Engineer: The target is a DUF1653 domain-containing protein from Candidatus Nomurabacteria, possibly just one domain of it: MGNKLKTPELGFYYHYKHDSNGEVNNYAYEVLNIAHHTEIDGLDESAMVVYRPLYDASVYKIGKHWDVRSLQMFMESVIKDGKKMLRFTKIIDSKVISKLEKIKEIMYGK

The starting design is a 78-residue minibinder: GLSREQRRRVVRHLAELAARENGGALAAFFADLLDDDPDTLEEVLAMRESSPLARGYSPEQIRQLWDRAVRLVEAEDQ

Here is the predicted structure of the unmutated complex.
Amino acid sequence: MGNKLKTPELGFYYHYKHDSNGEVNNYAYEVLNIAHHTEIDGLDESAMVVYRPLYDASVYKIGKHWDVRSLQMFMESVIKDGKKMLRFTKIIDSKVISKLEKIKEIMYGK
Amino acid sequence: GLSREQRRRVVRHLAELAARENGGALAAFFADLLDDDPDTLEEVLAMRESSPLARGYSPEQIRQLWDRAVRLVEAEDQ
Repeated sequence: MGNKLKTPELGFYYHYKHDSNGEVNNYAYEVLNIAHHTEIDGLDESAMVVYRPLYDASVYKIGKHWDVRSLQMFMESVIKDGKKMLRFTKIIDSKVISKLEKIKEIMYGK
Repeated sequence: GLSREQRRRVVRHLAELAARENGGALAAFFADLLDDDPDTLEEVLAMRESSPLARGYSPEQIRQLWDRAVRLVEAEDQ
């Protein structure tokens, strides 16, 4: 019985609803860390992915913030248009990464 | 269907209703949905299955909140 959790690599990700015909940062996120939710029992269930959006679409008045998602849900596959795909897919295209780094610097400073 | 902006308002209403009537865990689950912009109740219920935050709440409880949140958004747009 293994105790090691699979966790996402840090970096930039697209949510499966990303529209390649839209802006490069549409549904784009940066995974920053993994955290433990102290009120949730169980090793797997308490693991949370800490991430932030690379677009300004918050409905909250307080501005930019970090978001949290359970590790299970962050890592799972979904069905879209009859095709299985990841909920979040790591971005590896260096041209896209370069553009998102500029956007990140504008939005967050780092 | 609902526009992206309408879907975000539905999620905001879901989180607010849950915070008032159910508790912080369900409210946090709905707040997480802002990054998914769910189109349908079926999408929300599928995400319920994968969330420790939503575990204590039945599909029927979530359906009732969803229906109320959609009606609020529809009323705001009239």

Where do they meet?

Analyst: The site includes the target's strand residues H15, Y29, Y51 and R69, loop residues K17, Y27 and R87, and helical residues V59, Y60 and M73. The binder faces it with three helices and adjoining loops. All structures and binding effects here are computed, not measured.

Engineer: Is a candidate with the binder swaps R8L, D32I and L34Y a weaker or stronger partner than the start?

Analyst: Stronger, the prediction says. L8 gives up a hydrogen bond to the target's A57 backbone but still touches V59. I32 trades a backbone hydrogen bond for packing against the target's R69 and M73, and Y34 rests on its Y60. Better nonpolar contact may explain the gain, though no swap is isolated. This becomes the running best.

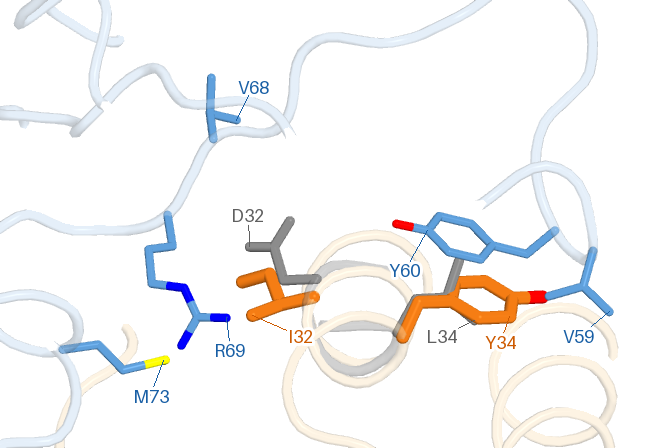
D32I and L34Y near the target's V59, Y60, R69 and M73, with old side chains gray, new ones orange and target residues blue. Only one of the repeated predictions is pictured each time, with dashes for its possible hydrogen bonds; the text counts only contacts that most of the models share.

Engineer: What happens to affinity with Y34N, D36E and E43A?

Analyst: Predicted affinity falls sharply. N34 leaves the target's Y60 for A57 and V59. E36 keeps the salt bridges to the target's R69 and R87 but loses the backbone hydrogen bond to K17. A43 forfeits both a K17 salt bridge and a hydrogen bond to the target's Y16. A looser hold on K17 may contribute.

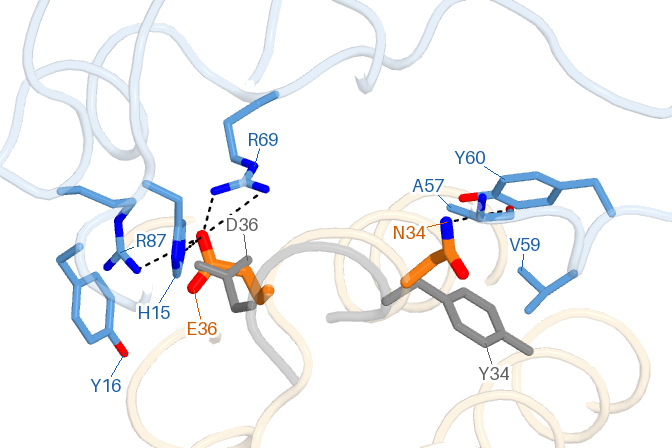
D36E and Y34N with the target's H15, A57, V59, Y60, R69 and R87.

Engineer: Is D35L harmful or helpful to the complex?

Analyst: Very harmful in the model, which no longer places the binder reliably. D35 hydrogen-bonds to the target's Y51 and Y60 and, through the backbone, to Y29. Leucine's side chain cannot hydrogen-bond, which probably outweighs any relief from removing a negative charge near the target's D67.

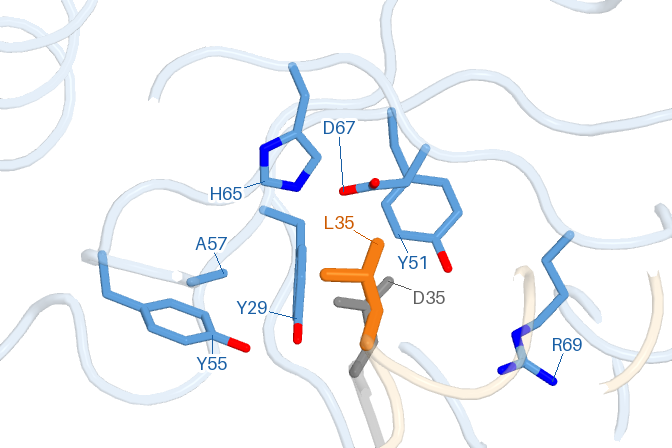
D35L among the target's Y29, Y51 and D67.

Engineer: What's the binding outcome of S51D?

Analyst: A predicted improvement. Serine only grazes the target's M73, whereas aspartate settles against it, and the binder's D35 gains a salt bridge to the target's K61. Aspartate is an unusual partner for methionine, so these contacts may not be the whole explanation. S51D joins the running best.

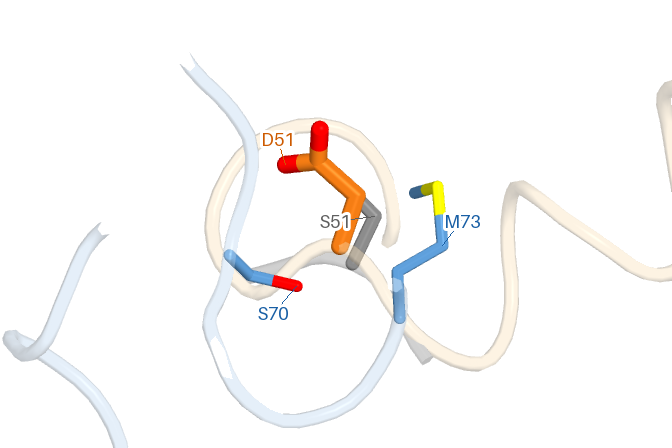
S51D beside the target's S70 and M73.

Engineer: If we introduce L8V, D37E and L53A, should we expect the binder to improve?

Analyst: No, expect no meaningful change. V8 touches the target's Y60 as L8 does, and E37 preserves the hydrogen bonds to its K17 and Y27. A53 lets go of the target's I40, suggesting that contact is dispensable unless the other swaps compensate. The running best stays.

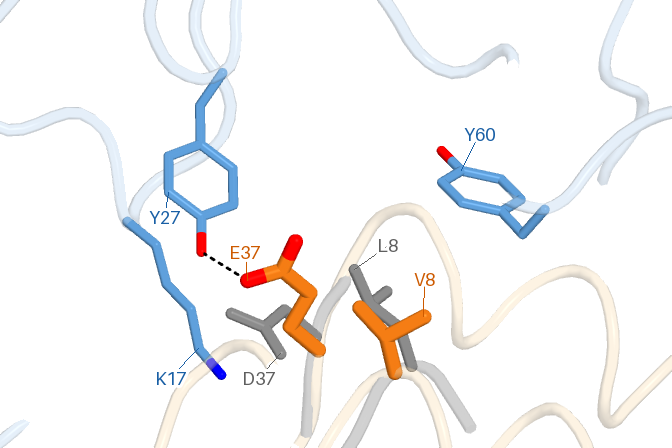
D37E and L8V with the target's K17, Y27 and Y60.

Engineer: Does D39N make a weaker or stronger partner?

Analyst: Much weaker, by prediction, with no dependable docking. D39, in a binder loop, forms a salt bridge with the target's K17. Asparagine has nearly the same shape but no charge, so the charge appears to matter.

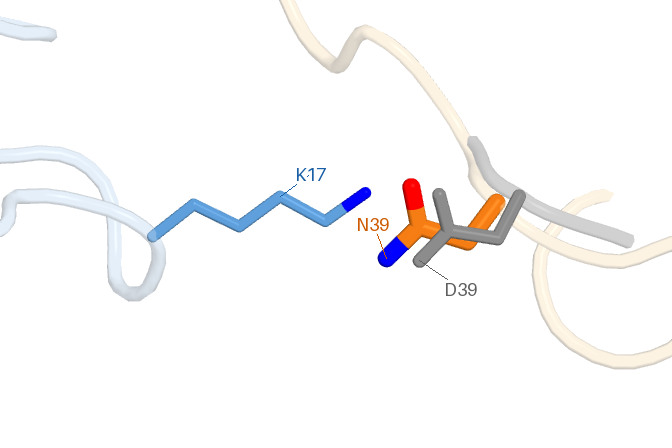
D39N next to the target's K17.

Engineer: How does affinity respond to E5L, S50Q and D51S?

Analyst: Computed affinity drops steeply. Position 5 has no lasting target contact either way. Q50 gains a hydrogen bond to the target's Q72 but loses serine's bond to E76. S51 undoes the earlier favorable swap and again only brushes the target's M73, so it plausibly shares the blame.

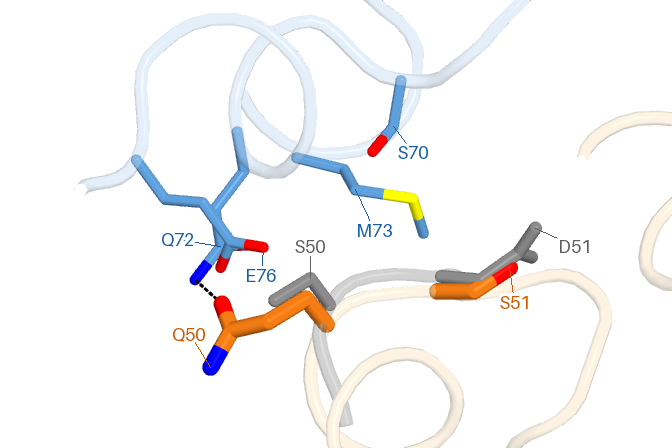
S50Q and D51S with the target's S70, Q72, M73 and E76.

Engineer: Do D36T, D39G and P52D harm or help?

Analyst: They do severe predicted harm, leaving the binding arrangement uncertain. In the running best, D36 pairs with the target's R69 and R87, D39 with its K17, and P52 lies against its I40. Removing both acids from this positively charged patch is a likely cause.

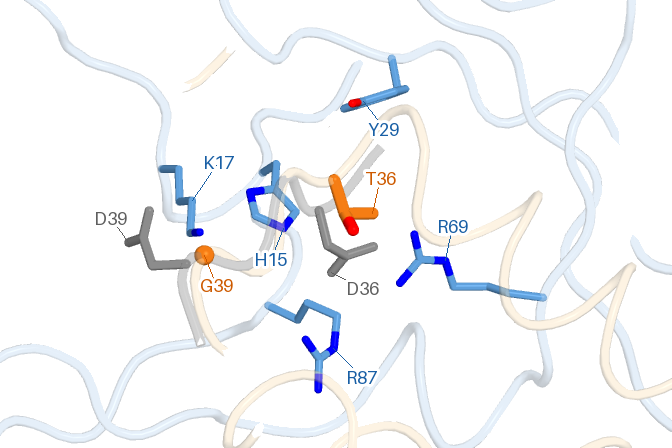
D36T and D39G laid onto the earlier design's pose, near the target's H15, K17, R69 and R87.

Engineer: What comes of I32D, S50R and L53H?

Analyst: A large reduction in modelled binding, with no trustworthy placement. I32 and L53 supply nonpolar contact, the first with the target's R69 and M73, the second with its I40, and both turn polar. Arginine may also be too bulky where S50 fits among the target's Q72, M73 and E76.

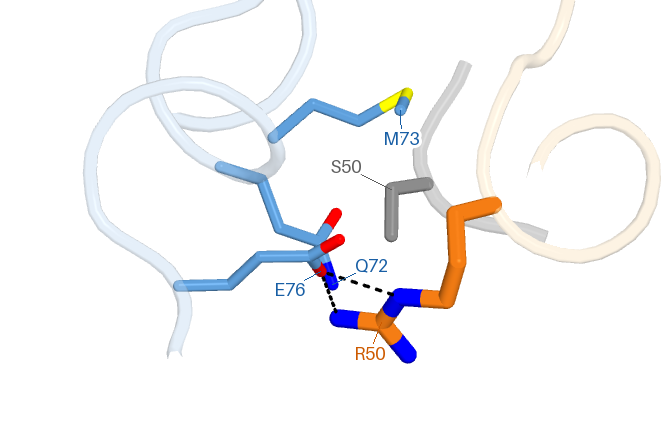
S50R beside the target's Q72, M73 and E76.

Engineer: Should we expect improvement from D35R, L53I and R55Q?

Analyst: No, expect a steep decline, and the model cannot settle on a complex. R35 puts a long, positive side chain where aspartate hydrogen-bonds to the target's Y51 and pairs with its K61. Q55 cannot keep the salt bridge to the target's E45. L53I, by the target's I40, is chemically mild, but its effect is not separable.

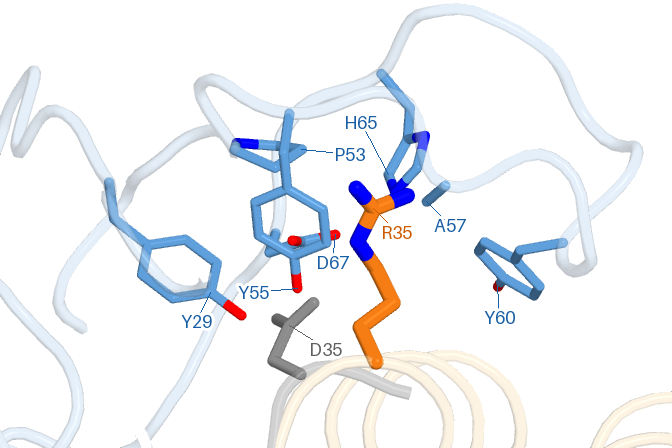
D35R among the target's Y29, Y55, Y60 and D67.

Engineer: Is the E49T candidate weaker or stronger?

Analyst: Weaker, as computed. E49 only skims the target's Q72, and T49 makes no persistent contact. The binder's D36 and S50 also lose packing against the target's H15 and Q72, respectively. Threonine suits helices poorly and might disturb the third helix, but the direct contacts explain little.

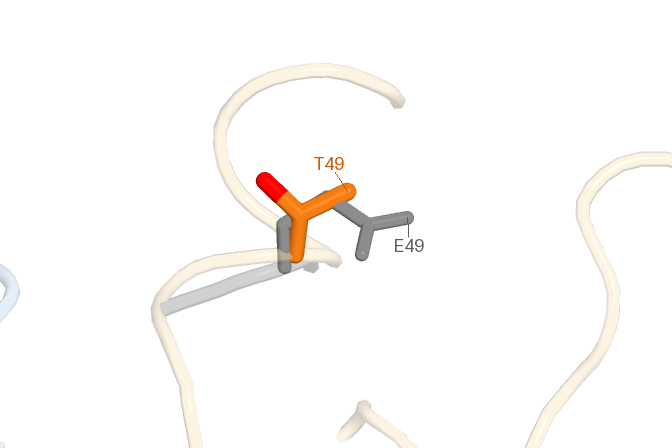
E49T, with no target residue close enough to be drawn.

Engineer: Where does affinity go with D39E, M47Q and R55Y?

Analyst: Far down in the prediction, and the binder's position becomes doubtful. E39 retains the charge that pairs with the target's K17 but lengthens its reach. Q47 makes a contact with the target's M73 polar, and tyrosine at 55 removes the charge facing its E45. Any of these could matter.

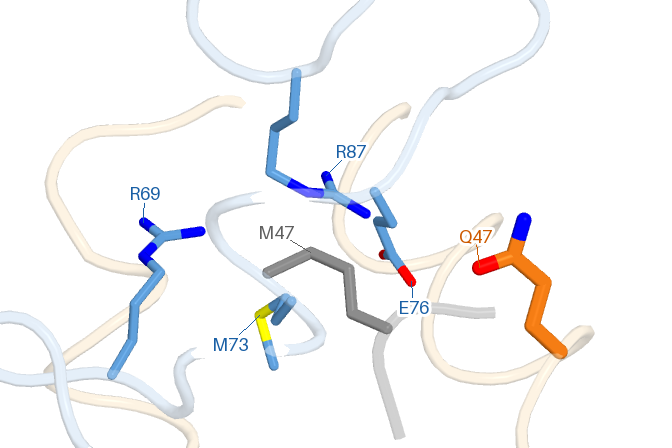
M47Q laid onto the earlier design's pose, near the target's R69, M73, E76 and R87.

Engineer: Is Y34R harmful or helpful?

Analyst: Harmful, the model indicates. Tyrosine lies against the target's Y60 and K61. Arginine stays against Y60 and adds a backbone hydrogen bond there, plus a salt bridge to the target's D67. However, it leaves K61, and the binder's D35 loses its salt bridge to that lysine. The new polar links apparently don't compensate.

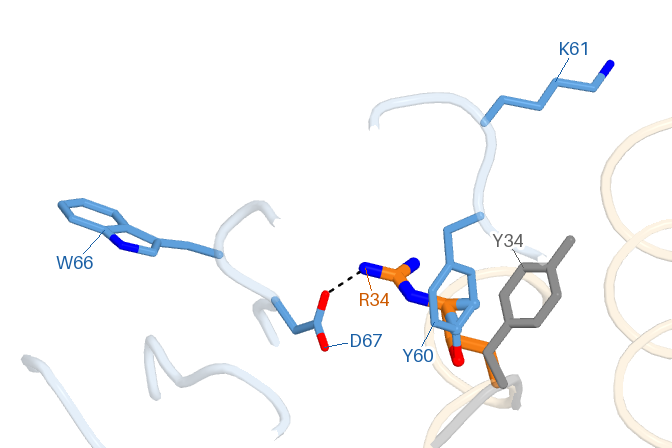
Y34R with the target's Y60, K61, W66 and D67.

Engineer: What's the outcome of L8V, Y34F and D35L?

Analyst: A large predicted reduction, with no credible docked structure. V8 and F34 are conservative changes beside the target's Y60, but L35 again removes the hydrogen bond to its Y51. D35L does comparable damage alone, so this says little about phenylalanine.

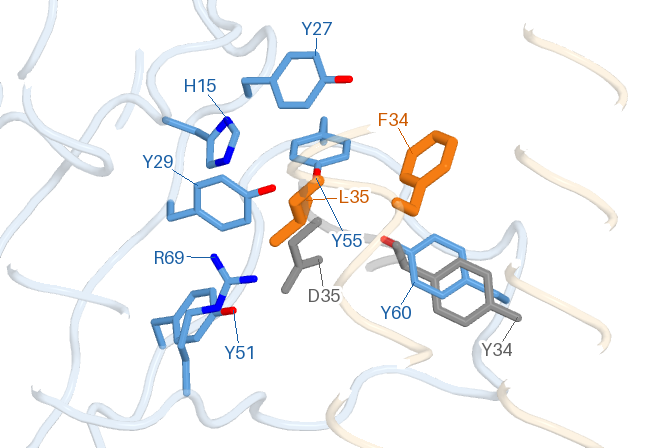
D35L and Y34F with the target's Y29, Y51 and Y60.

Engineer: With R4K, D37A and E49Q, should the binder improve?

Analyst: Yes, improvement is expected. K4 leans on the target's Y27 as arginine does, and Q49, like glutamate, only grazes its Q72. A37 gives up its hydrogen bond and packing with Y27 but retains the backbone bond to the target's K17. The contacts don't explain the gain. All three swaps enter the running best.

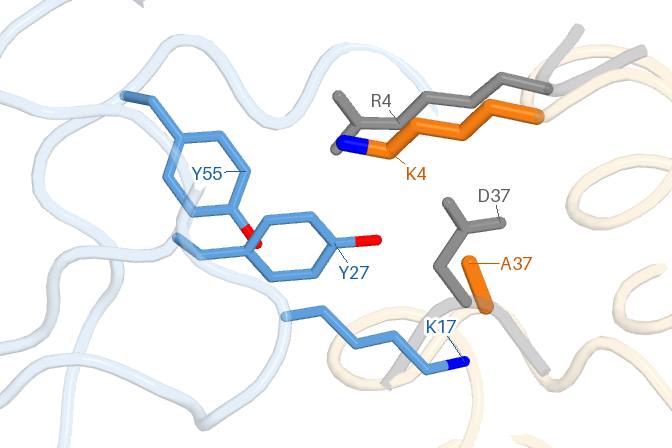
D37A and R4K near the target's K17, Y27 and Y55.

Engineer: Do R12Q, I32K and Y34N give a weaker or stronger partner?

Analyst: A far weaker one computationally, without a reliable binding mode. R12 has no stable target contact to lose. K32 brings positive charge beside the target's R69, where isoleucine packs, and N34 removes the ring covering its V59 and Y60. Those two are the likelier causes.

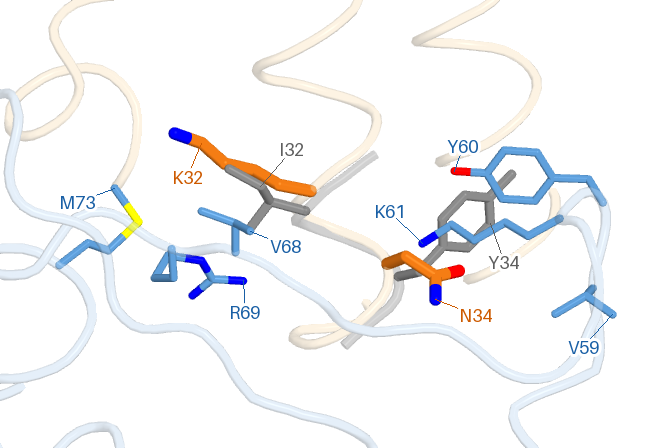
Y34N and I32K with the target's V59, Y60, R69 and M73.

Engineer: What does I32F do to affinity?

Analyst: Predicted affinity falls a long way. Isoleucine rests against the target's R69, while phenylalanine lies against V68 and makes a backbone hydrogen bond to R69. The binder's S50 also loses its backbone bond to the target's S70. The larger ring may shift the interface, so being nonpolar seems insufficient here.

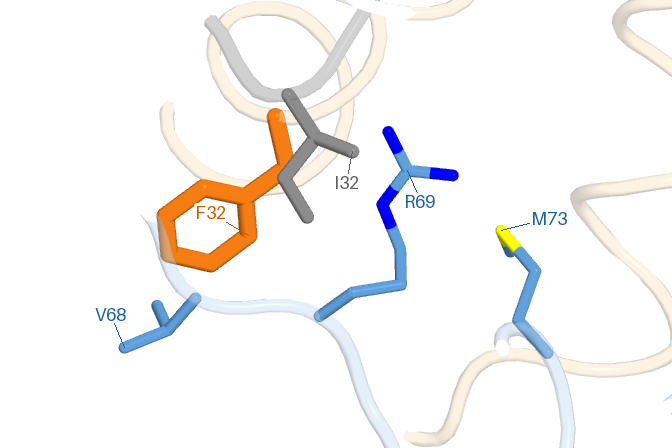
I32F beside the target's V68, R69 and M73.

Engineer: Are D35G, D36A and M47A harmful or helpful?

Analyst: Very harmful, by prediction, and no convincing complex emerges. The swaps strip away the side chains that engage the target's Y51 from position 35, its H15, R69 and R87 from 36, and its M73 from 47. Such small replacements probably leave much of the site unpartnered.

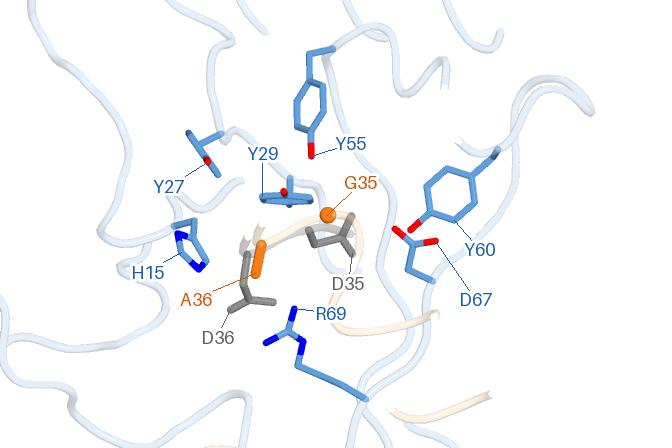
D35G and D36A laid onto the earlier design's pose, near the target's H15, Y29 and R69.

Engineer: What's the binding outcome of D35A, E43Q and S50K?

Analyst: A large computed reduction, with the docking unresolved. A35 has no side-chain hydrogen bond to offer the target's Y51, Q43 lacks the charge for its K17, and K50 may crowd the spot by its Q72 and M73. Their shares cannot be separated.

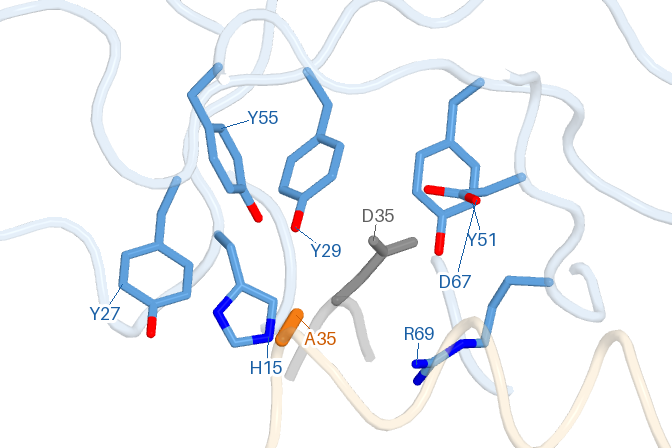
D35A among the target's Y29, Y51 and D67.

Engineer: Which design comes out best overall?

Analyst: The one carrying R4K, R8L, D32I, L34Y, D37A, E49Q and S51D. Its interface is confidently modelled, and it is predicted to bind far better than the start: GLSKEQRLRVVRHLAELAARENGGALAAFFAILYDDAPDTLEEVLAMRQSDPLARGYSPEQIRQLWDRAVRLVEAEDQ

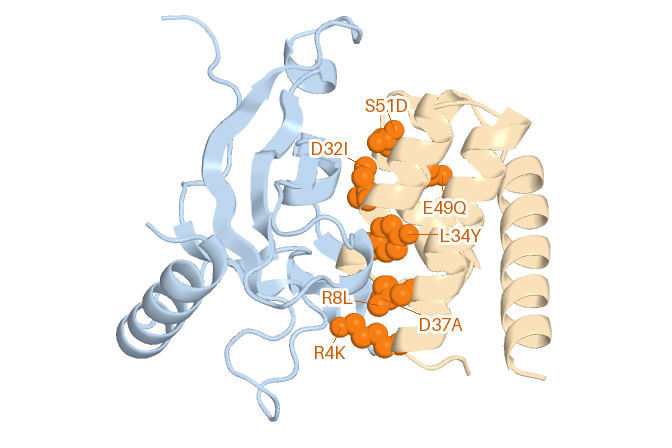
The final complex, with the target pale blue, the binder pale orange and side chains that differ from the start as orange spheres.

Engineer: So what does this target want from a binder?

Analyst: The predictions favor an acidic core: binder D35 hydrogen-bonding to the target's Y51, D36 pairing with its R69 and R87, and D39 and E43 with its K17. Single swaps support D35 and D39, while the evidence for D36 and E43 comes from combinations.

Around that core, they favor isoleucine at 32 against the target's R69, tyrosine at 34 over its V59 and Y60, and aspartate at 51 by its M73. Binder M47, a small S50 and a positive R55 also look worth keeping, though none is tested alone. Positions 8 and 37 appear more forgiving.

The predictions argue against removing the core's charges, placing phenylalanine or a charged residue at 32, and using arginine at 34, threonine at 49 or long side chains at 50. An added salt bridge or hydrogen bond does not by itself promise better predicted binding.